The target is the THUMP domain of the probable tRNA sulfurtransferase from Listeria monocytogenes serotype 4b.

Target sequence: QLVEERLKPIFGIQSFSPAVRVNLDVEEVKAAALALVQDAHEENGTFKVAARRSHREFPLDSNEINQEIGAYVLQNMEDLTVNVKNPDVKLTIDVRKEGVFLSCRT

Starting minibinder: HKSYIELLDEFAEYLEKADPEDEEYQEKVKEFFEKIDIEPYLEDGDYVVPKNLPLKGNPDVWYNLTLRTPSMKEMVRTLKKVFRIFESN

This is the structural model for those sequences.
Amino acid sequence: QLVEERLKPIFGIQSFSPAVRVNLDVEEVKAAALALVQDAHEENGTFKVAARRSHREFPLDSNEINQEIGAYVLQNMEDLTVNVKNPDVKLTIDVRKEGVFLSCRT
Amino acid sequence: HKSYIELLDEFAEYLEKADPEDEEYQEKVKEFFEKIDIEPYLEDGDYVVPKNLPLKGNPDVWYNLTLRTPSMKEMVRTLKKVFRIFESN
């Protein structure tokens, strides 16, 4: 039985989603971000990076993550543009001491 | 040596007796959550906890969860259920 079936009936869970964990390494974050957006993106789509960081020793803050990861993805995808209000793909990046957690929703 | 479940049981017991208006309440709540590495916040009157937990048996797969409850007692109940599913200590 999938863990998701055990989570669904729990009242206090607002949301849950699978995530990719990478090490605290900007290059690993860039690679995972690109792969996730490539898998979720449709032709001529829009996206947004939404980063948060609770681990202060990571070399980039949330704004720098948004900018650098966003730029990397845009540089490597021709038909993609940014829409901060209503993106087709929202890439969430959560930097914690246990690693960097990336997830993508549409 | 105490597990997160044991700590949450102690927290639940405290919450059954506590008066949220007591001056020490906020510090006690903060101390309990620090022991389990959680920092809840308030949004629109609800308690919110973001948490990332690895899937048992396949540590390359994680889940991002957002827990949201109207009361601290319900948050503790929710955390216990979640930690049991993921078998977190």

Every structure and every change in binding described here is computed, not measured.

## Step 1: Leu65 and Phe86

On binder strand 3, Leu65 touches the target's Leu7 and Phe16; on helix 3, Phe86 touches the target's Val3 and Leu7. Does a variant with Leu65→Lys and Phe86→Trp bind less or more avidly than the starting design?

Prediction: Far less avidly, so the start remains the working design. No reliable bound arrangement emerges. A charge among hydrophobic side chains is probably costly, and the larger ring may add crowding.

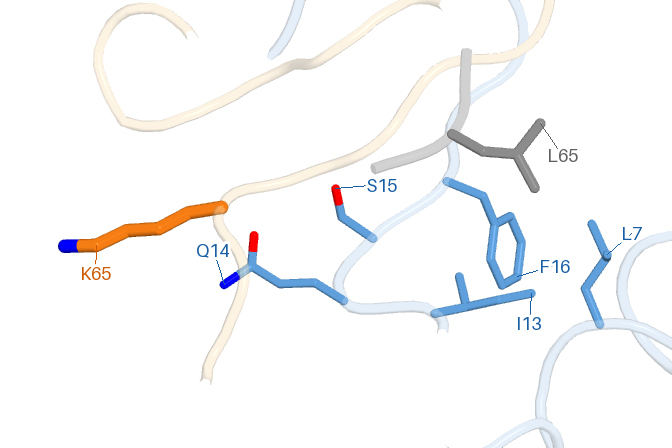
Leu65→Lys, overlaid on the earlier pose, with the old side chain gray, the new one orange and target residues, including Leu7 and Phe16, blue. The close-ups each come from a single predicted structure, whose polar contacts are dashed; the discussion ignores those that don't recur across predictions.

## Step 2: Tyr63 and Ile85

Tyr63, on binder strand 3, lies against target Val3, Glu4, Phe16, Ser17 and Pro18, hydrogen-bonding to Glu4. Ile85, on helix 3, meets target Arg6 and Leu7. Do Tyr63→Arg and Ile85→Leu help or harm binding?

Prediction: They harm it, and are dropped. Leu85 keeps the same partners, but Arg63 offers only a salt bridge to target Glu4, probably poor compensation for the ring's broad packing.

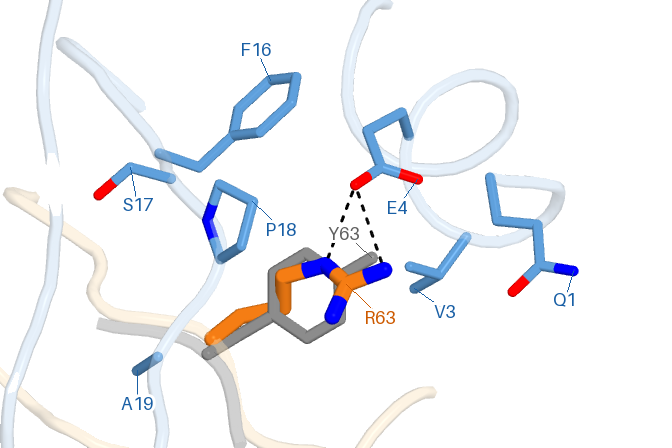
Tyr63→Arg beside target Val3, Glu4, Phe16 and Pro18.

## Step 3: Leu67 and Arg68

Further along binder strand 3, Leu67 touches target Ile13, while Arg68 rests on target Gln14 and pairs backbones with Gly12. How do Leu67→Trp and Arg68→Ser affect recognition of the target?

Prediction: Recognition suffers greatly, and neither swap stays. Both positions keep their partners, but binder Tyr63, Thr78 and Ile85 lose some packing. The bulky tryptophan may be wedging the surfaces apart.

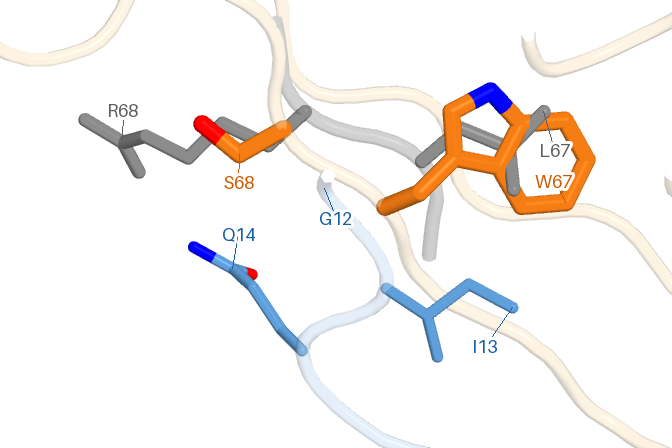
Leu67→Trp and Arg68→Ser with target Gly12, Ile13 and Gln14.

## Step 4: Asp37 and Asn64

Asp37, in a binder loop, sits near the similarly charged target Glu98. Asn64, on strand 3, pairs backbones with target Ser17. Which way do Asp37→Arg and Asn64→Tyr shift affinity?

Prediction: Neither way; affinity is likely about unchanged, and the working design stands. Arg37 removes the like-charge pairing but finds no lasting partner. Tyr64 keeps the backbone bond and reaches target Thr92. The contacts do not explain why these apparent gains bring no benefit.

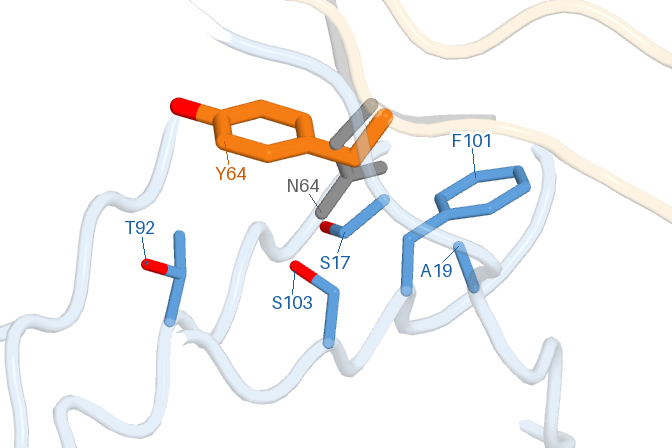
Asn64→Tyr near target Ser17, Thr92 and Phe101.

## Step 5: Tyr63 and Pro70

Binder Tyr63 covers the patch around target Glu4 and Phe16, and the loop residue Pro70 touches target Phe11. With Tyr63→Asp and Pro70→Val, does the binder hold on less or more avidly?

Prediction: Far less avidly, and both are discarded. The complex cannot be modelled with confidence. Aspartate removes the ring and would put a negative charge near target Glu4, a plausible double penalty.

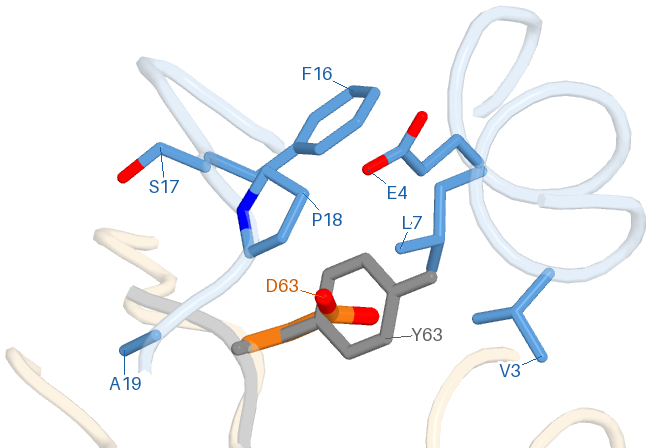
Tyr63→Asp with target Val3, Glu4, Leu7 and Phe16.

## Step 6: Leu65 and Arg68

Binder Leu65 nestles against target Leu7 and Phe16, and the side chain of binder Arg68 lies along target Gln14. Is binding helped or harmed by Leu65→Ser with Arg68→Thr?

Prediction: Harmed severely, so the pair is left behind. The binder's placement becomes uncertain. As with lysine earlier, a polar residue at 65 probably fails to cover the target's hydrophobic surface, though neither swap is tested alone.

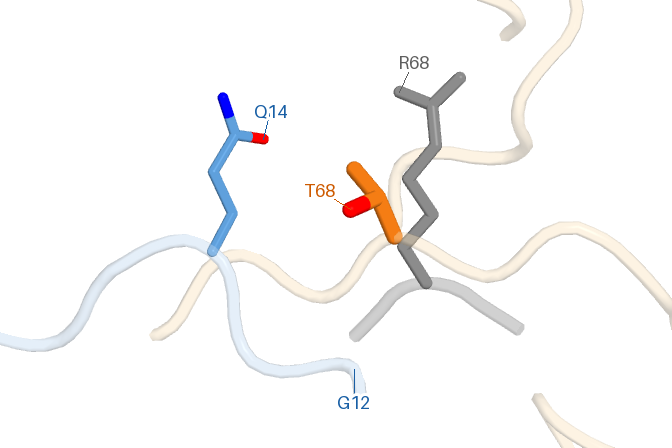
Arg68→Thr beside target Gly12 and Gln14.

## Step 7: Arg68 and Ile85

Binder Arg68 contacts target Gly12 and Gln14, while binder Ile85 leans on target Arg6 and Leu7. What do Arg68→Ala and Ile85→His do to recognition?

Prediction: Recognition suffers, and the working design is unchanged. Ala68 keeps the backbone bond but no longer reaches Gln14. His85 makes a backbone hydrogen bond to Arg6 and shifts its packing to target Ile10. Lost side-chain packing at either site could be responsible.

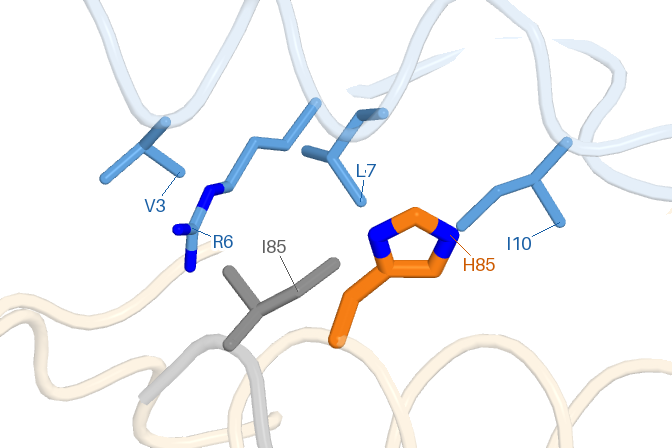
Ile85→His among target Arg6, Leu7 and Ile10.

## Step 8: Val61 and Phe86

Val61, in a binder loop, only grazes target Ala19; binder Phe86 sits on target Val3 and Leu7. In which direction do Val61→Arg and Phe86→Tyr move affinity?

Prediction: Downward; affinity likely drops, and neither is kept. Arg61 merely brushes the target, Tyr86 makes no stable contact, and binder Tyr63 loses some packing. The added hydroxyl may fit poorly in a hydrophobic site suited to phenylalanine.

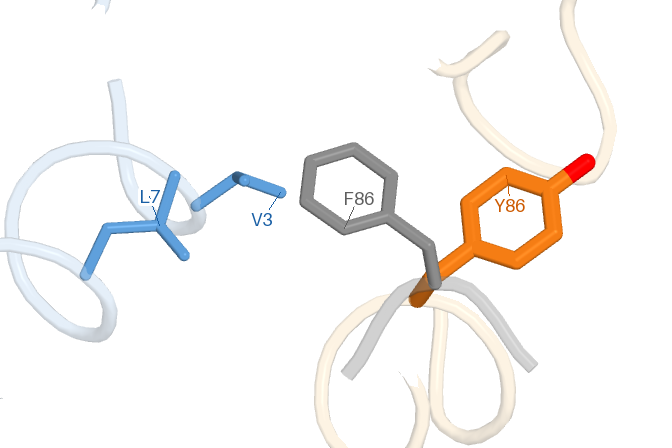
Phe86→Tyr near target Val3 and Leu7.

## Step 9: Tyr4 and Asn52

Tyr4, on binder helix 1, has no lasting target contact. Asn52, on strand 2, touches target Phe101. Does the variant with Tyr4→Lys and Asn52→Leu bind less or more avidly?

Prediction: More avidly, and it becomes the working design. Leu52 lies against target Asp94 and Phe101, and binder Asp60 gains a salt bridge to target Arg21. Leucine plausibly suits the aromatic ring better than an amide does. Lys4 does not engage the target, although an indirect contribution remains possible.

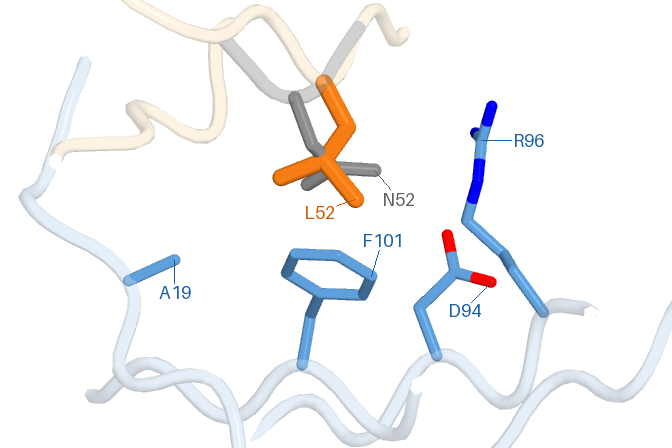
Asn52→Leu with target Asp94, Arg96 and Phe101.

## Step 10: Leu52 and Leu55

The binder's new Leu52 meets target Asp94 and Phe101, and its loop residue Leu55 meets target Val3. Do Leu52→Phe and Leu55→Arg help or harm?

Prediction: They harm binding greatly, so both leucines stay. The binder shifts on the target: Phe52 now touches target Phe16, Arg55 has no steady partner, and binder Leu65 and Phe86 leave target Leu7. Excess bulk at 52, charge at 55, or both may dislodge it.

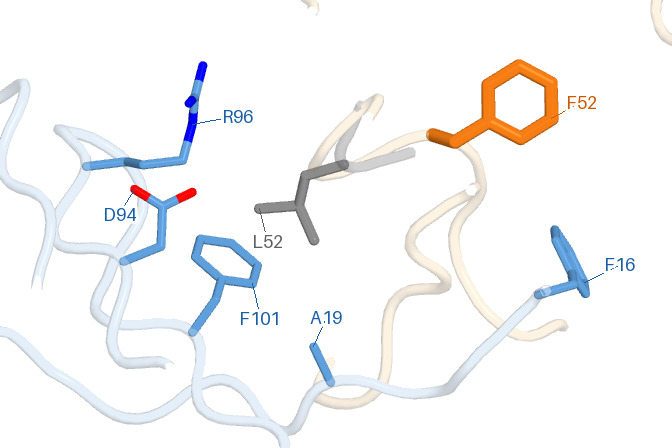
Leu52→Phe with target Phe16, Asp94 and Phe101.

## Step 11: Leu52 and Asn64

Binder Leu52 still rests on target Asp94 and Phe101. Binder Asn64 now hydrogen-bonds to target Ser103 as well as the Ser17 backbone. How does recognition respond to Leu52→Val and Asn64→Met?

Prediction: Recognition improves, and both swaps join the working design. Val52 touches target Arg96 and Phe101. Met64 keeps the backbone bond and spreads across target Thr92, Phe101 and Ser103, while binder Pro50 gains a backbone hydrogen bond to target Arg96. Compact valine and flexible methionine may together fit more closely around Phe101.

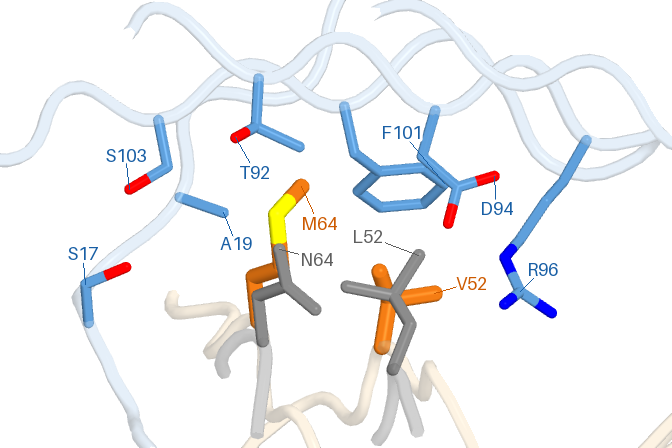
Asn64→Met and Leu52→Val with target Thr92, Arg96, Phe101 and Ser103.

## Step 12: Lys81 and Phe86

On binder helix 3, Lys81 touches target Ile10, and Phe86 touches target Val3 and Leu7. Where does affinity go with Lys81→Tyr and Phe86→Trp?

Prediction: Steeply downward, and the swaps are set aside. Both keep their partners, and Trp86 even adds target Phe16, but binder Leu55, Tyr63 and Leu65 lose packing. The larger ring may gain its contact at its neighbours' expense.

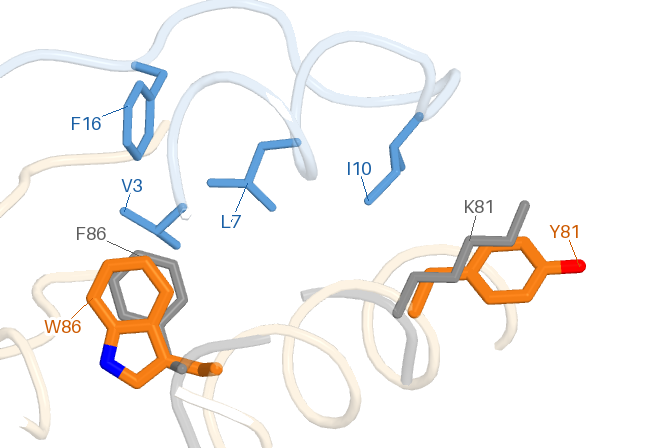
Phe86→Trp and Lys81→Tyr with target Val3, Leu7, Ile10 and Phe16.

## Step 13: Ile85 and Phe86

Binder Ile85 and Phe86 share target Leu7 and also touch target Arg6 and Val3, respectively. Is binding less or more avid after Ile85→Val and Phe86→Ile?

Prediction: Much less avid; the working design stands. Val85 retains its contacts, but Ile86 loses its hold, and binder Leu65 moves from target Leu7 to Ile13. Being hydrophobic seems insufficient at 86, where reach and shape probably matter too.

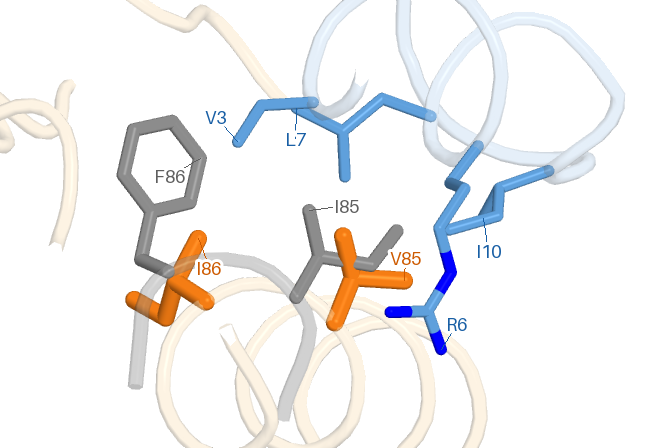
Ile85→Val and Phe86→Ile beside target Val3, Arg6 and Leu7.

## Step 14: Leu67 and Phe86

Binder Leu67 covers target Ile13, and binder Phe86 covers target Val3 and Leu7. Would Leu67→Tyr with Phe86→Gly help binding or harm it?

Prediction: It would harm it badly, and neither is adopted. No dependable complex is found. Tyrosine may crowd position 67, while glycine removes a side chain and tends to destabilise helices.

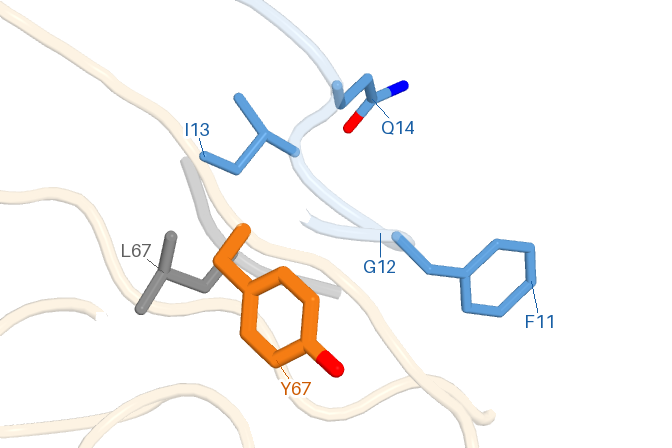
Leu67→Tyr near target Phe11, Gly12, Ile13 and Gln14.

## Step 15: Phe86 and Ser88

Near the end of binder helix 3, Phe86 contacts target Val3 and Leu7, and Ser88 hydrogen-bonds to target Arg6. What happens to recognition with Phe86→Ile and Ser88→Trp?

Prediction: It suffers heavily, and the pair is dropped. Ile86 only skims Val3, and Trp88 finds no regular partner. Binder Asp37 and Glu39 form salt bridges to target Arg96 and Arg52, respectively, but these apparently cannot replace the helix's lost contacts.

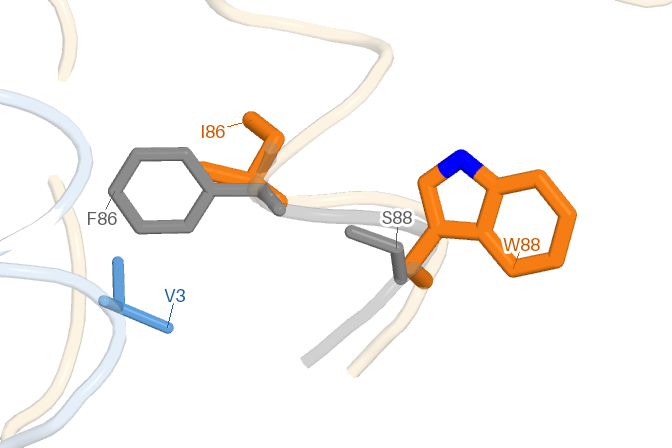
Phe86→Ile and Ser88→Trp near target Val3, with the old binder overlaid on the new pose.

## Step 16: Tyr63 and Leu67

Binder Tyr63 engages target Glu4, Phe16, Ser17 and Pro18, and binder Leu67 engages target Ile13. Do Tyr63→Ser and Leu67→Tyr send affinity up or down?

Prediction: Down, likely by a large margin, so neither carries forward. The model cannot place the binder reliably. Serine is probably too small to replace the ring at 63, and tyrosine may be too large at 67.

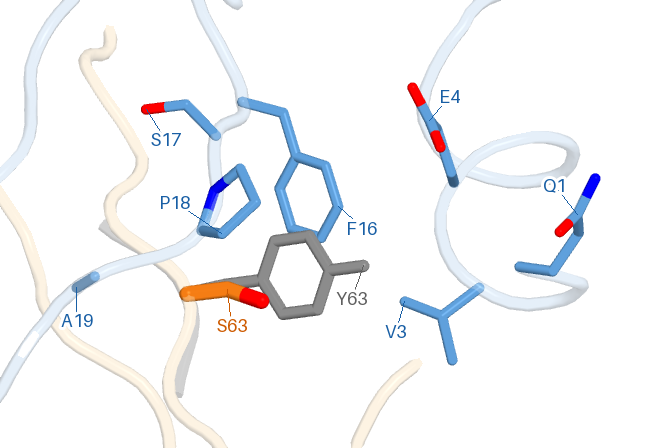
Tyr63→Ser with target Glu4, Phe16, Ser17 and Pro18.

## Step 17: Pro50 and Thr66

Pro50, on binder strand 2, touches target Arg52 and bonds through its backbone to Arg96. Thr66, on strand 3, pairs backbones with target Gln14 and Ser15 and leans on Gln14. Do Pro50→Val and Thr66→Asn make binding less or more avid?

Prediction: Less avid, and both are discarded. Val50 preserves proline's contacts. Asn66 keeps the backbone bonds but loses the packing against Gln14. That loss may matter, as may giving up threonine's preference for strands.

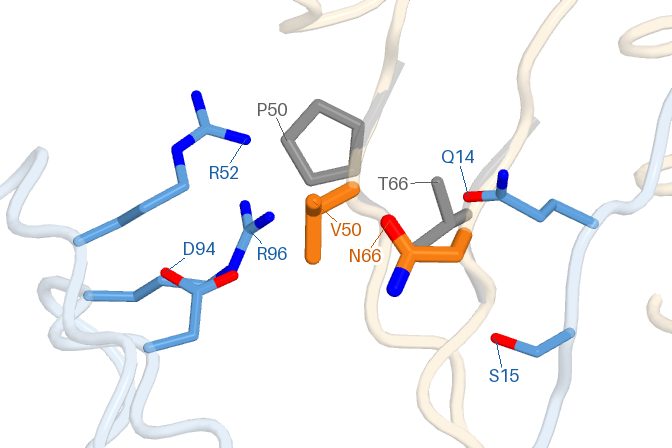
Thr66→Asn and Pro50→Val with target Gln14, Ser15, Arg52 and Arg96.

## Step 18: Phe86 and Ser88

Binder Phe86 lies on target Val3 and Leu7, while binder Ser88 bonds to target Arg6. Are Phe86→Arg and Ser88→Asp helpful or harmful to binding?

Prediction: Harmful, leaving the working design as it is. Asp88 forms a salt bridge with Arg6, but Arg86 makes no persistent contact, and binder Leu65 loses target Leu7. The new charge pair probably cannot repay the lost hydrophobic packing.

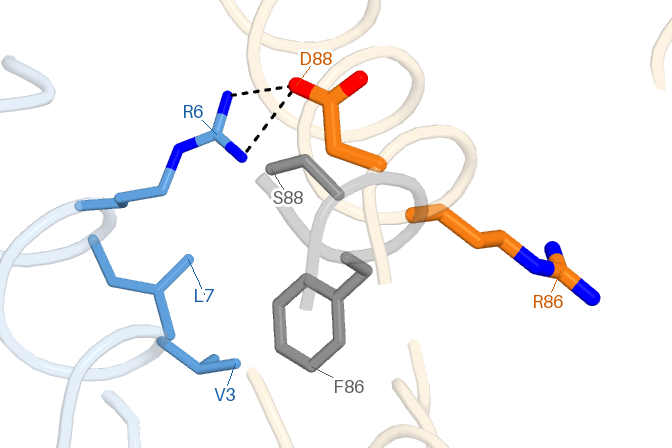
Ser88→Asp and Phe86→Arg beside target Val3, Arg6 and Leu7.

## Step 19: Leu67 and Phe86

Binder Leu67 meets target Ile13, and binder Phe86 meets target Val3 and Leu7. How well is the target recognised after Leu67→Ile and Phe86→Val?

Prediction: Far less well, and neither swap is kept. Ile67 just brushes target Gly12, Val86 has no stable contact, and binder Leu55 and Val82 lose packing. Both replacements branch close to the backbone and may lack the necessary reach.

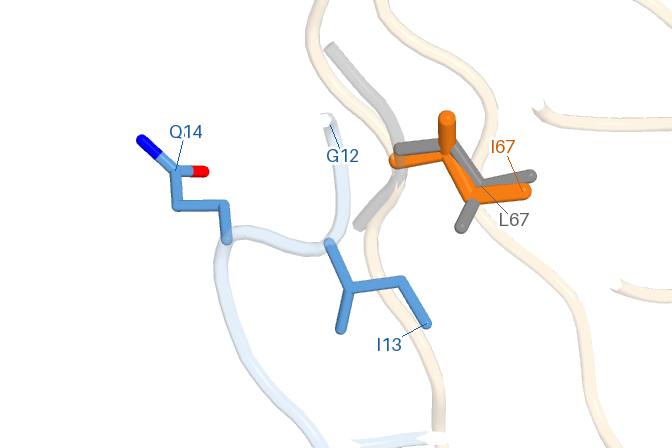
Leu67→Ile near target Gly12, Ile13 and Gln14.

## What the predictions favor

The best design is the working design from step 11, predicted to bind far better than the start. It carries Tyr4→Lys, Asn52→Val and Asn64→Met.

Final sequence: HKSKIELLDEFAEYLEKADPEDEEYQEKVKEFFEKIDIEPYLEDGDYVVPKVLPLKGNPDVWYMLTLRTPSMKEMVRTLKKVFRIFESN

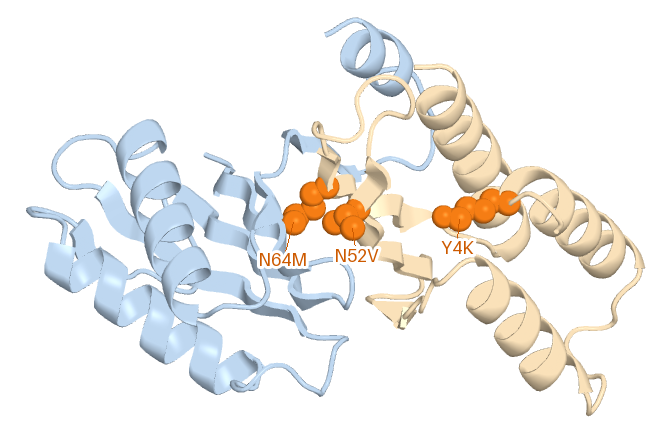
The final complex, with the target pale blue, the binder pale orange and side chains that differ from the start as orange spheres.

The predictions favor a binder strand, residues 62 to 68, that pairs its backbone with the target between Gly12 and Ala19. Along it they favor tyrosine at 63, for broad packing and a hydrogen bond to target Glu4, and leucines at 65 and 67 against target Leu7, Phe16 and Ile13. Binder Thr66 and Arg68 cover target Gln14. On helix 3, Ile85 and Phe86 meet the target helix around Leu7, and every variant replacing Phe86 is predicted to bind less well.

The modelled gains come with moderately sized hydrophobic side chains around target Phe101: valine or leucine at binder position 52, and methionine at 64. Because the swaps come in pairs, each individual preference is an inference.

The predictions argue against polar residues at binder position 65, losing the ring at 63, large aromatics at 52 or 67, and trading hydrophobic packing for salt bridges. At 67 and 86, they favor keeping the original shapes even over other hydrophobic side chains.